Reading a nanobody interface on a PepSY domain-containing protein

The starting design is a nanobody (VHH) modelled against the strands and a helix of its target, a PepSY domain-containing protein from Candidatus Pacearchaeota, possibly just one domain of it.

Target sequence: MKFSEDYKKLKESSEFNLFKQENPDAFLSGCFFVKDNEAKIETRQIDFFMLHKNKIATFTISNEIFLRIEDQIIIENKRNPLEFIDGIECDFDKIEIMMNEELEKKVVDRKINKIIAVLHNYENKNLWIVTVMLNNFNMLKLKVDADNGEILESKVSNLFDMVRIEKKEK

Starting nanobody: EVKLVESGGGLVQPGGSLRLSCAASGSISRFYNVGWYRQTPGKQRDLVADIDMFGITNYGDSVKGRFTISRDNTKNTVYLQMNSLKPEDTAVYYCYGLDRLGDAYWGQGTQVTVSS

Folding the sequences together gives this model.
């Protein structure tokens, strides 16, 4: 599973070429990858922001390519997605290696149920935000600079502890 | 800020039905996973049901076949249809959402009481 391969496949597709003819101002804003080990499903989505329409075009990459246009999803309280420039040095294959290394350091029982990875531009950095859902509602949250492979954040949390902290702490 | 608000709880007789709703103040499409946990006094929270953005559902063993979760992004709402209710279903039901960046959001809870 690699963004660079999925993006290349998308750019060569008729679905994308028609979309760009109709939306010449749309730009690449990121991708969304899911590996569900229990369901044995991989999901691969590449997002384009439609600047004049203020909407997000999401391409699902599978045997076929599906386009869905949705209202903007606000992440981290940003108004508009920033343009993502492709050519990242740290693709998802490297992210998986780093993820397993971090789990080995931090977690005794490393059964991975699901991996959720977002690639986006935030504050002029291309970032991977990775959530690894483990057993017992433990999660690894990993933040990586996609341009140089630097780990910016690596934290294990429990879902129920996150809820308790939000309700009781300022 | 995103808020989750539950409704539809109440008192019902055994064998009855209830439908819980969870409405989001922002777009529910921001959530990768949405669902319901419940807490019985003196016990840990347990999964009732969740549904991801792709429609894949997961149910707790004690509710399989009796409860159905659904997600309506056009109404910004998650529904839990609860049929064939039993006294052991009595609990506070919490809606939760997990966004794509791994941040969790919880509602205040709604009481469901099943008794004759």
């Amino acid at each position: 599973m690699k963004f660079s391969e999925d993006y290349k496949k998308l750019k060569e597709s008729s679905e994308f070429n028609l979309f760009k003819q109709e939306n010449p101002d749309a730009f690449l804003s990121g991708c969304f990858f899911v590996k569900d080990n229990e369901a044995k499903i991989e999901t691969r989505q590449i997002d384009f922001f439609m600047l004049h329409k203020n909407k997000i075009a999401t391409f699902t990459i599978s045997n076929e390519i599906f386009l869905r246009i949705e209202d903007q999803i606000i992440i981290e309280n940003k108004r508009n997605p920033l343009e993502f420039i492709d050519g990242i040095e740290c693709d998802f294959d490297k992210i998986e290696i780093m993820m397993n290394e971090e789990l080995e350091k931090k977690v005794v029982d490393r059964k991975i149920n699901k991996i959720i990875a977002v690639l986006h531009n935030y504050e002029n950095k291309n970032l991977w935000i990775v959530t690894v859902m483990l057993n017992n509602f433990n999660m690894l949250k990993l933040k990586v600079d996609a341009d140089n492979g630097e780990i910016l954040e690596s934290k294990v949390s429990n879902l129920f502890d996150m809820v308790r902290i939000e309700k009781k702490e300022k | 800020e995103v808020k989750l608000v539950e409704s539809g709880g109440g008192l019902v007789q055994p064998g009855g039905s209830l439908r819980l709703s969870c409405a989001a103040s922002g777009s529910i499409s921001r959530f990768y996973n949405v669902g319901w946990y419940r807490q019985t006094p003196g016990k840990q929270r347990d999964l009732v049901a969740d549904i991801d953005m792709f429609g894949i559902t997961n149910y707790g063993d004690s509710v399989k076949g009796r409860f159905t979760i659904s997600r309506d992004n056009t109404k910004n709402t998650v529904y839990l249809q609860m049929n064939s209710l039993k006294p052991e279903d009595t609990a506070v039901y919490y809606c939760y959402g997990l966004d794509r960046l791994g941040d969790a959001y919880w509602g205040q809870g709604t009481q469901v009481t099943v008794s004759s």

Numbering is sequential along each chain, without an antibody scheme. Every structure here, and every verdict on whether an edit strengthens, weakens or maintains binding, is computed rather than measured.

The binder's CDR1 sets Tyr32 against target Phe32, Val34, Lys114 and Ile116, while CDR2 lays Phe54 over target Val34, Thr43 and Gln45. CDR3 brings Leu98 and Leu101 to nonpolar patches and pairs Asp103 with target Lys141. Framework residues Tyr37, Arg45 and Trp106 gather around Phe160 on the target's helix.

What does Ala104→Val in CDR3 do?

Prediction: Computed affinity is about the same, so the start remains the running best. Alanine only grazes target Leu159, Met162 and Glu166, whereas valine rests on target Met139. The binder shifts, trading some contacts for others with no evident net gain.

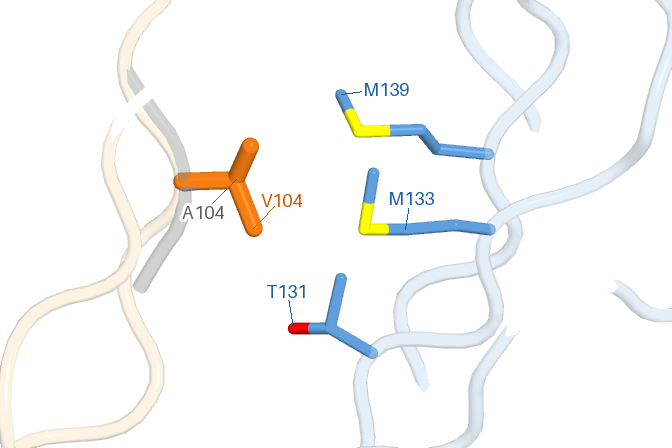
Ala104→Val near target Thr131, Met133 and Met139, with the old binder laid onto the new pose, the old side chain gray, the new one orange and target residues blue. These views use one predicted model apiece and draw its polar contacts as dashes; the text follows the consensus of the predictions, so the two can differ.

How about Arg30→His in CDR1 with Asp103→Gln and Ala104→His in CDR3?

Prediction: This design underperforms badly in silico and is dropped. It has no reliable placement on the target. Neutral glutamine cannot keep the salt bridge to target Lys141, but any of the edits could be responsible.

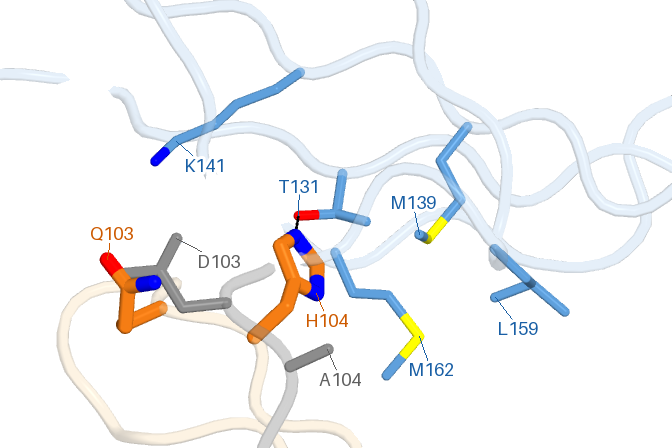
Ala104→His and Asp103→Gln, with target Met139, Lys141, Leu159 and Met162.

What happens with Asp103→Ile alone?

Prediction: Modelled affinity is lower, and the aspartate stays. The variant's pose is uncertain, but isoleucine offers no charge to target Lys141, which suggests that the salt bridge matters.

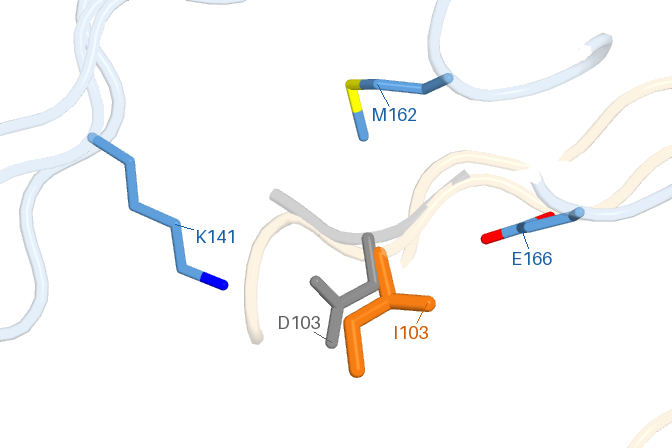
Asp103→Ile laid onto the earlier design's pose, beside target Lys141, Met162 and Glu166.

What follows from Ser29→Asp in CDR1 with Arg100→Tyr and Asp103→Glu in CDR3?

Prediction: The combination underperforms the running best in silico and is set aside. Glu103 preserves the bridge to target Lys141. Tyr100 lies on target Ile75 and Val118, where arginine lay on target Phe32, and Asp29 comes close to the like-charged target Glu70. Repulsion or the lost arginine contact may contribute, though neither is isolated.

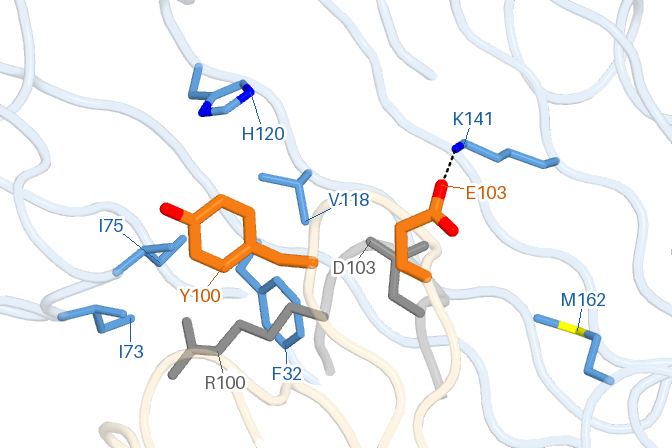
Arg100→Tyr and Asp103→Glu, with target Phe32, Ile75, Val118 and Lys141.

How does Phe54→His in CDR2 fare?

Prediction: It performs on a par in silico and is not adopted. Histidine exchanges phenylalanine's packing on target Val34, Thr43 and Gln45 for contact with target Ile41 and a hydrogen bond to Thr43. This partly polar patch seems to accept either ring.

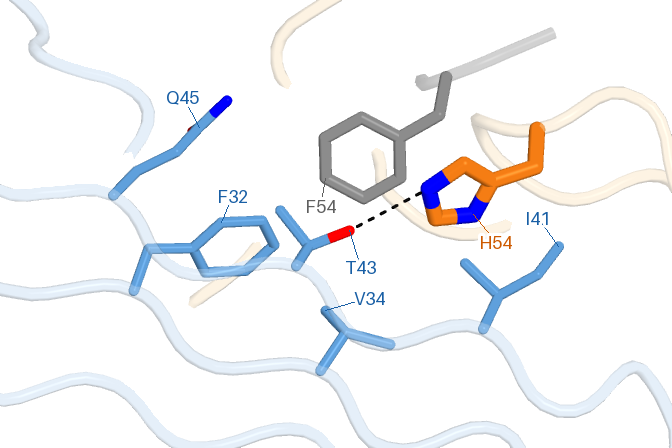
Phe54→His among target Val34, Ile41, Thr43 and Gln45.

What of Met53→Ile and Phe54→Leu in CDR2 with Leu101→Lys in CDR3?

Prediction: Expected affinity is far lower, and the edits are discarded. No dependable pose emerges. Leu101 had rested on target Val118 and Ile129, plausibly a poor home for a charge, but the CDR2 edits also replace contacting residues.

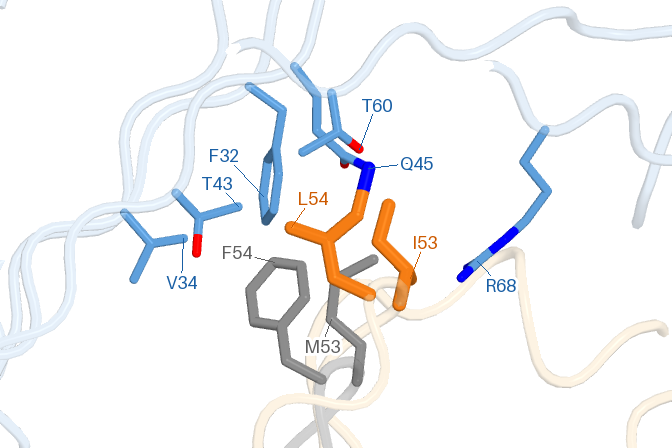
Phe54→Leu and Met53→Ile, with target Phe32, Val34, Thr43 and Gln45.

And Ser29→Thr with Leu101→Ile and Tyr105→Met, the latter two in CDR3?

Prediction: Computed affinity holds level, leaving the running best unchanged. Thr29 sits more firmly on target Ile73, Ile101 keeps a nonpolar contact with target Ile129, and binder position 105 remains peripheral.

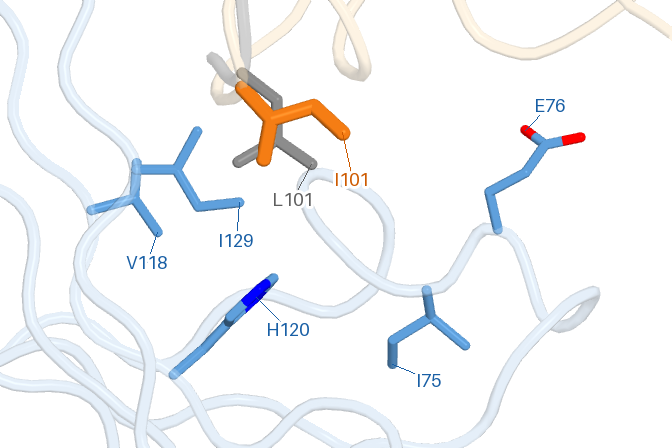
Leu101→Ile beside target Val118, His120 and Ile129.

What does Leu101→Gln do by itself?

Prediction: It underperforms in silico, so leucine stays. The variant cannot be placed with confidence. Since isoleucine is tolerated in combination, target Val118 and Ile129 probably prefer a hydrophobic partner to a polar amide.

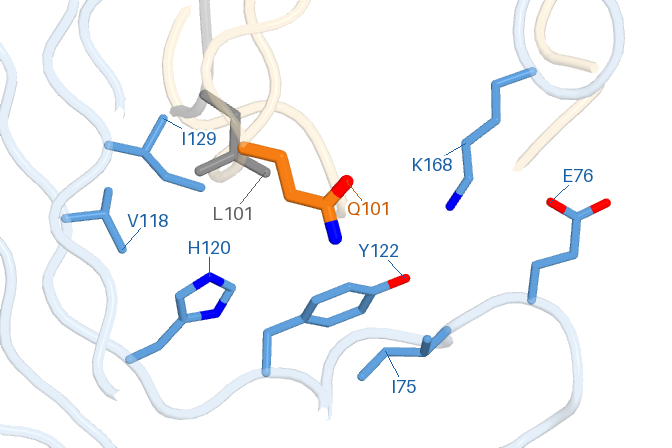
Leu101→Gln, with target Val118, His120, Tyr122 and Ile129.

How do Ser29→Leu, Met53→Ile and Ala104→Val work together?

Prediction: The design roughly ties in silico and is not kept. In a shifted pose, Leu29 skims target Gln72, Ile53 meets target Glu70 in place of Phe32, and Val104 reaches target Met139. Binder Arg100 gains a salt bridge to target Glu70 while binder Leu101 loses its backbone hydrogen bond to target Lys141, perhaps an even trade.

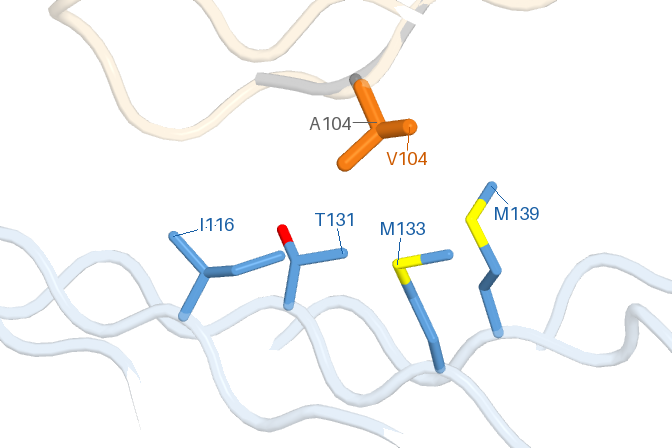
Ala104→Val near target Thr131, Met133 and Met139, with the old binder laid onto the new pose.

What comes of Asn33→Gln in CDR1?

Prediction: Modelled affinity is higher, and this becomes the running best. Asparagine has no consistent target contact, and the longer glutamine only brushes target Lys114 and Met133. Some packing is lost elsewhere, so the contacts do not explain the gain.

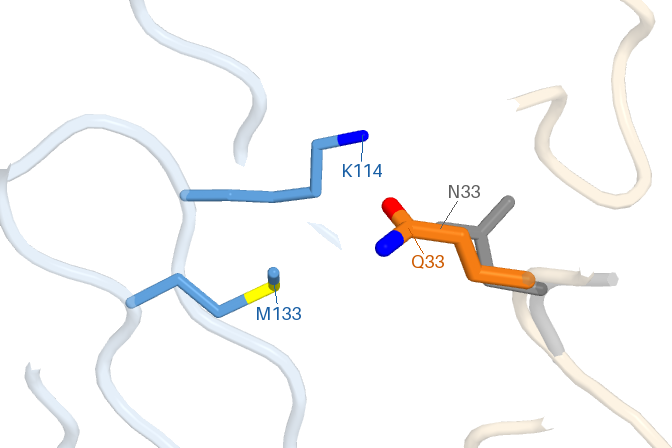
Asn33→Gln beside target Lys114 and Met133.

With Gln33 in place, what does Asp52→Trp in CDR2 do?

Prediction: It underperforms in silico and is dropped. Aspartate sits near the like-charged target Asp36 but forms a salt bridge with target Lys114. Tryptophan leans on target Val34, the pose moves, and binder Tyr32 also loses Lys114. Releasing that lysine may cost more than relieving the repulsion returns.

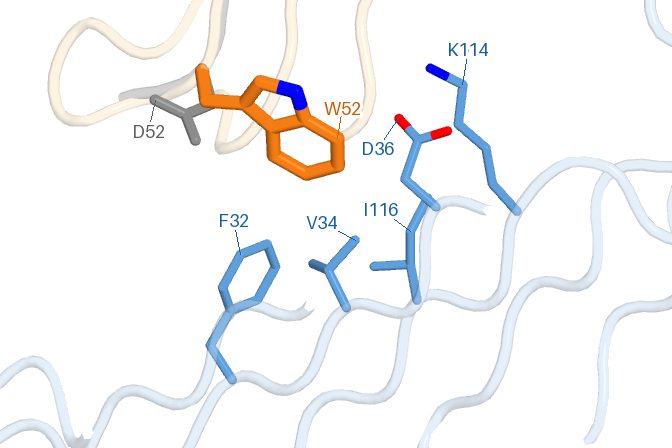
Asp52→Trp near target Val34, Asp36 and Lys114, with the old binder laid onto the new pose.

And Met53→Leu next door?

Prediction: Computed affinity is lower, so methionine remains. It rests on target Phe32, whereas leucine merely grazes target Arg68. The binder shifts and its Tyr32 again parts from target Lys114, which may matter more than the local change.

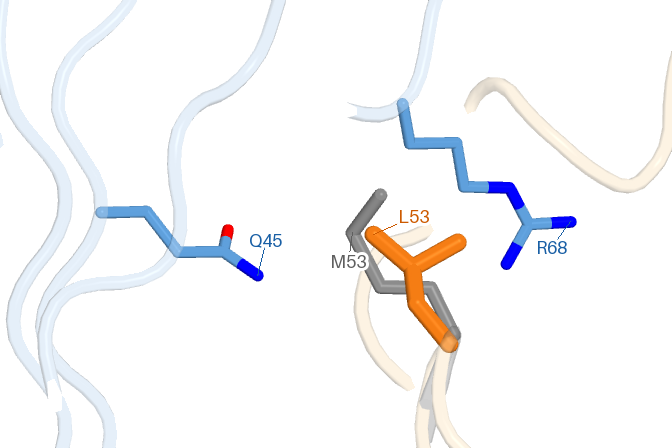
Met53→Leu near target Gln45 and Arg68, with the old binder laid onto the new pose.

What is the effect of Tyr32→Glu in CDR1?

Prediction: Expected affinity is much lower, and the edit is rejected. Tyrosine covers target Val34, Lys114 and Ile116 and hydrogen-bonds to the lysine. Glutamate ends up against target Phe32 in a displaced pose. An acid apparently cannot replace a ring that supplies both nonpolar surface and a polar tip.

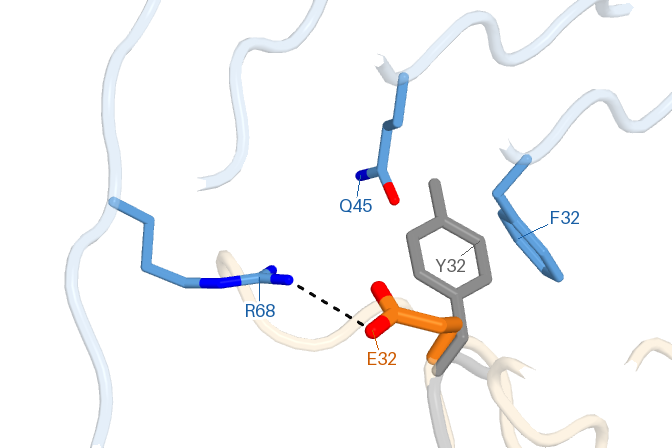
Tyr32→Glu near target Phe32, Gln45 and Arg68, with the old binder laid onto the new pose.

How does Asn58→Lys in CDR2 compare?

Prediction: It outperforms the running best in silico and is carried forward. Asparagine hardly reaches target Phe137, while lysine lies along target Glu38 and forms a salt bridge with it. Its length and charge seem to suit this acidic loop. Binder Ile56 also gains contact with target Ile41.

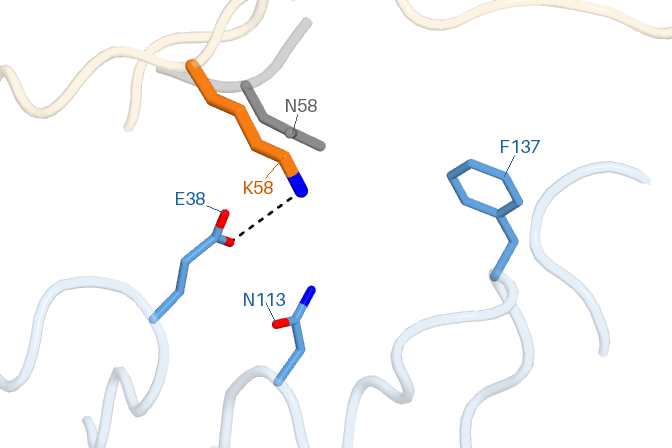
Asn58→Lys, with target Glu38, Asn113 and Phe137.

What about Leu98→Met, Asp99→Thr and Ala104→Val, all in CDR3?

Prediction: Modelled affinity is higher, and all three join the running best. Met98 keeps leucine's contact with target Met133, and Thr99, like aspartate, only skims target Ile116. Val104 adds target Leu159 to alanine's contact with Met162, and binder Trp106 gains a hydrogen bond to that leucine's backbone. A snugger fit at the helix is plausible, but no single edit can take the credit.

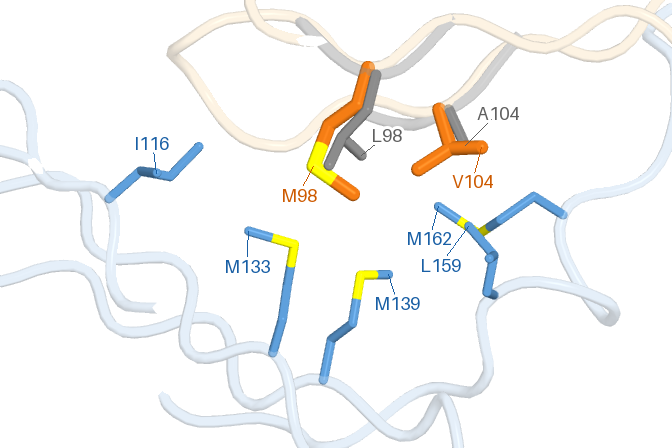
Ala104→Val and Leu98→Met, with target Met133, Met139, Leu159 and Met162.

Where do Ser29→Gly, Met53→Glu and Phe54→Tyr lead?

Prediction: Computed affinity is little changed, so the running best stands. Gly29 stays peripheral, Glu53 loosens the contact with target Phe32, and Tyr54 keeps the ring's packing while adding a hydrogen bond to target Gln45. Gains and losses may cancel.

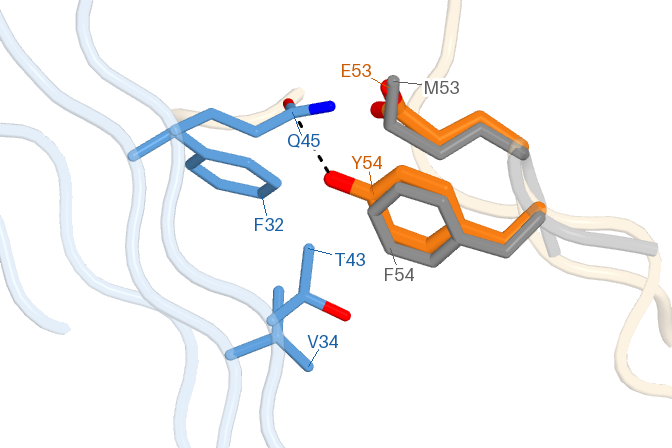
Phe54→Tyr and Met53→Glu, with target Phe32, Val34, Thr43 and Gln45.

What does Gly102→Ala in CDR3 bring?

Prediction: The design underperforms in silico, and glycine is retained. Glycine lightly touches target Ile116, Thr131 and Lys141, while alanine presses on Thr131. That contact does not explain the loss, though the loop may need glycine's backbone freedom.

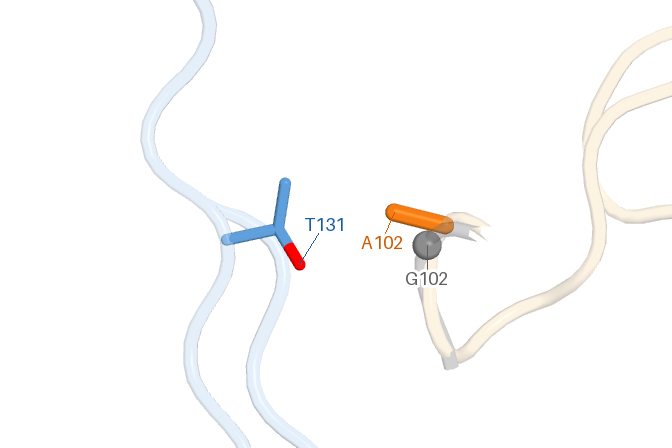
Gly102→Ala beside target Thr131.

The overall best design carries Asn33→Gln, Asn58→Lys, Leu98→Met, Asp99→Thr and Ala104→Val. Its predicted affinity is far higher than the start's, and its interface is modelled with confidence.

Final nanobody: EVKLVESGGGLVQPGGSLRLSCAASGSISRFYQVGWYRQTPGKQRDLVADIDMFGITKYGDSVKGRFTISRDNTKNTVYLQMNSLKPEDTAVYYCYGMTRLGDVYWGQGTQVTVSS

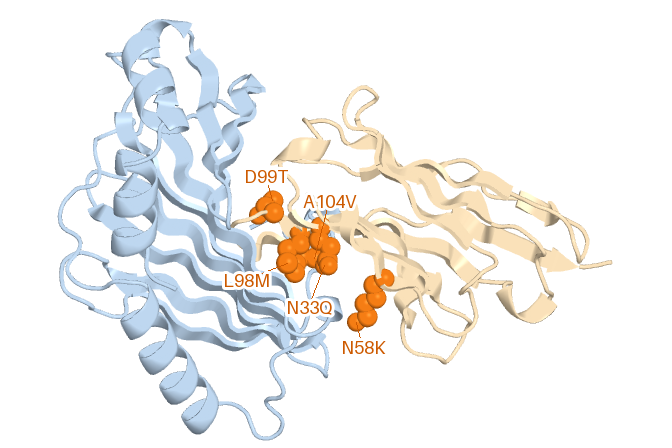
The final complex, with the target pale blue, the binder pale orange and side chains that differ from the start as orange spheres.

The predictions favor a binder that covers the target's strands with tyrosine at 32, a ring at 54 and hydrophobic side chains at 98 and 101. At the target's Leu159 and Phe160, they favor retaining framework Tyr37, Arg45 and Trp106, with Val104 nearby as part of the set that includes Met98 and Thr99. Complementary charges complete the interface: binder Lys58 for target Glu38, and binder Asp103 for target Lys141. Glutamine is preferred at 33, for unclear reasons.

The binder choices to avoid, by these predictions, are glutamate at 32, tryptophan at 52 and leucine at 53, each of which shifts the pose and gives up contacts with target Lys114, along with a polar side chain at 101, alanine in place of Gly102, and loss of the acid at 103.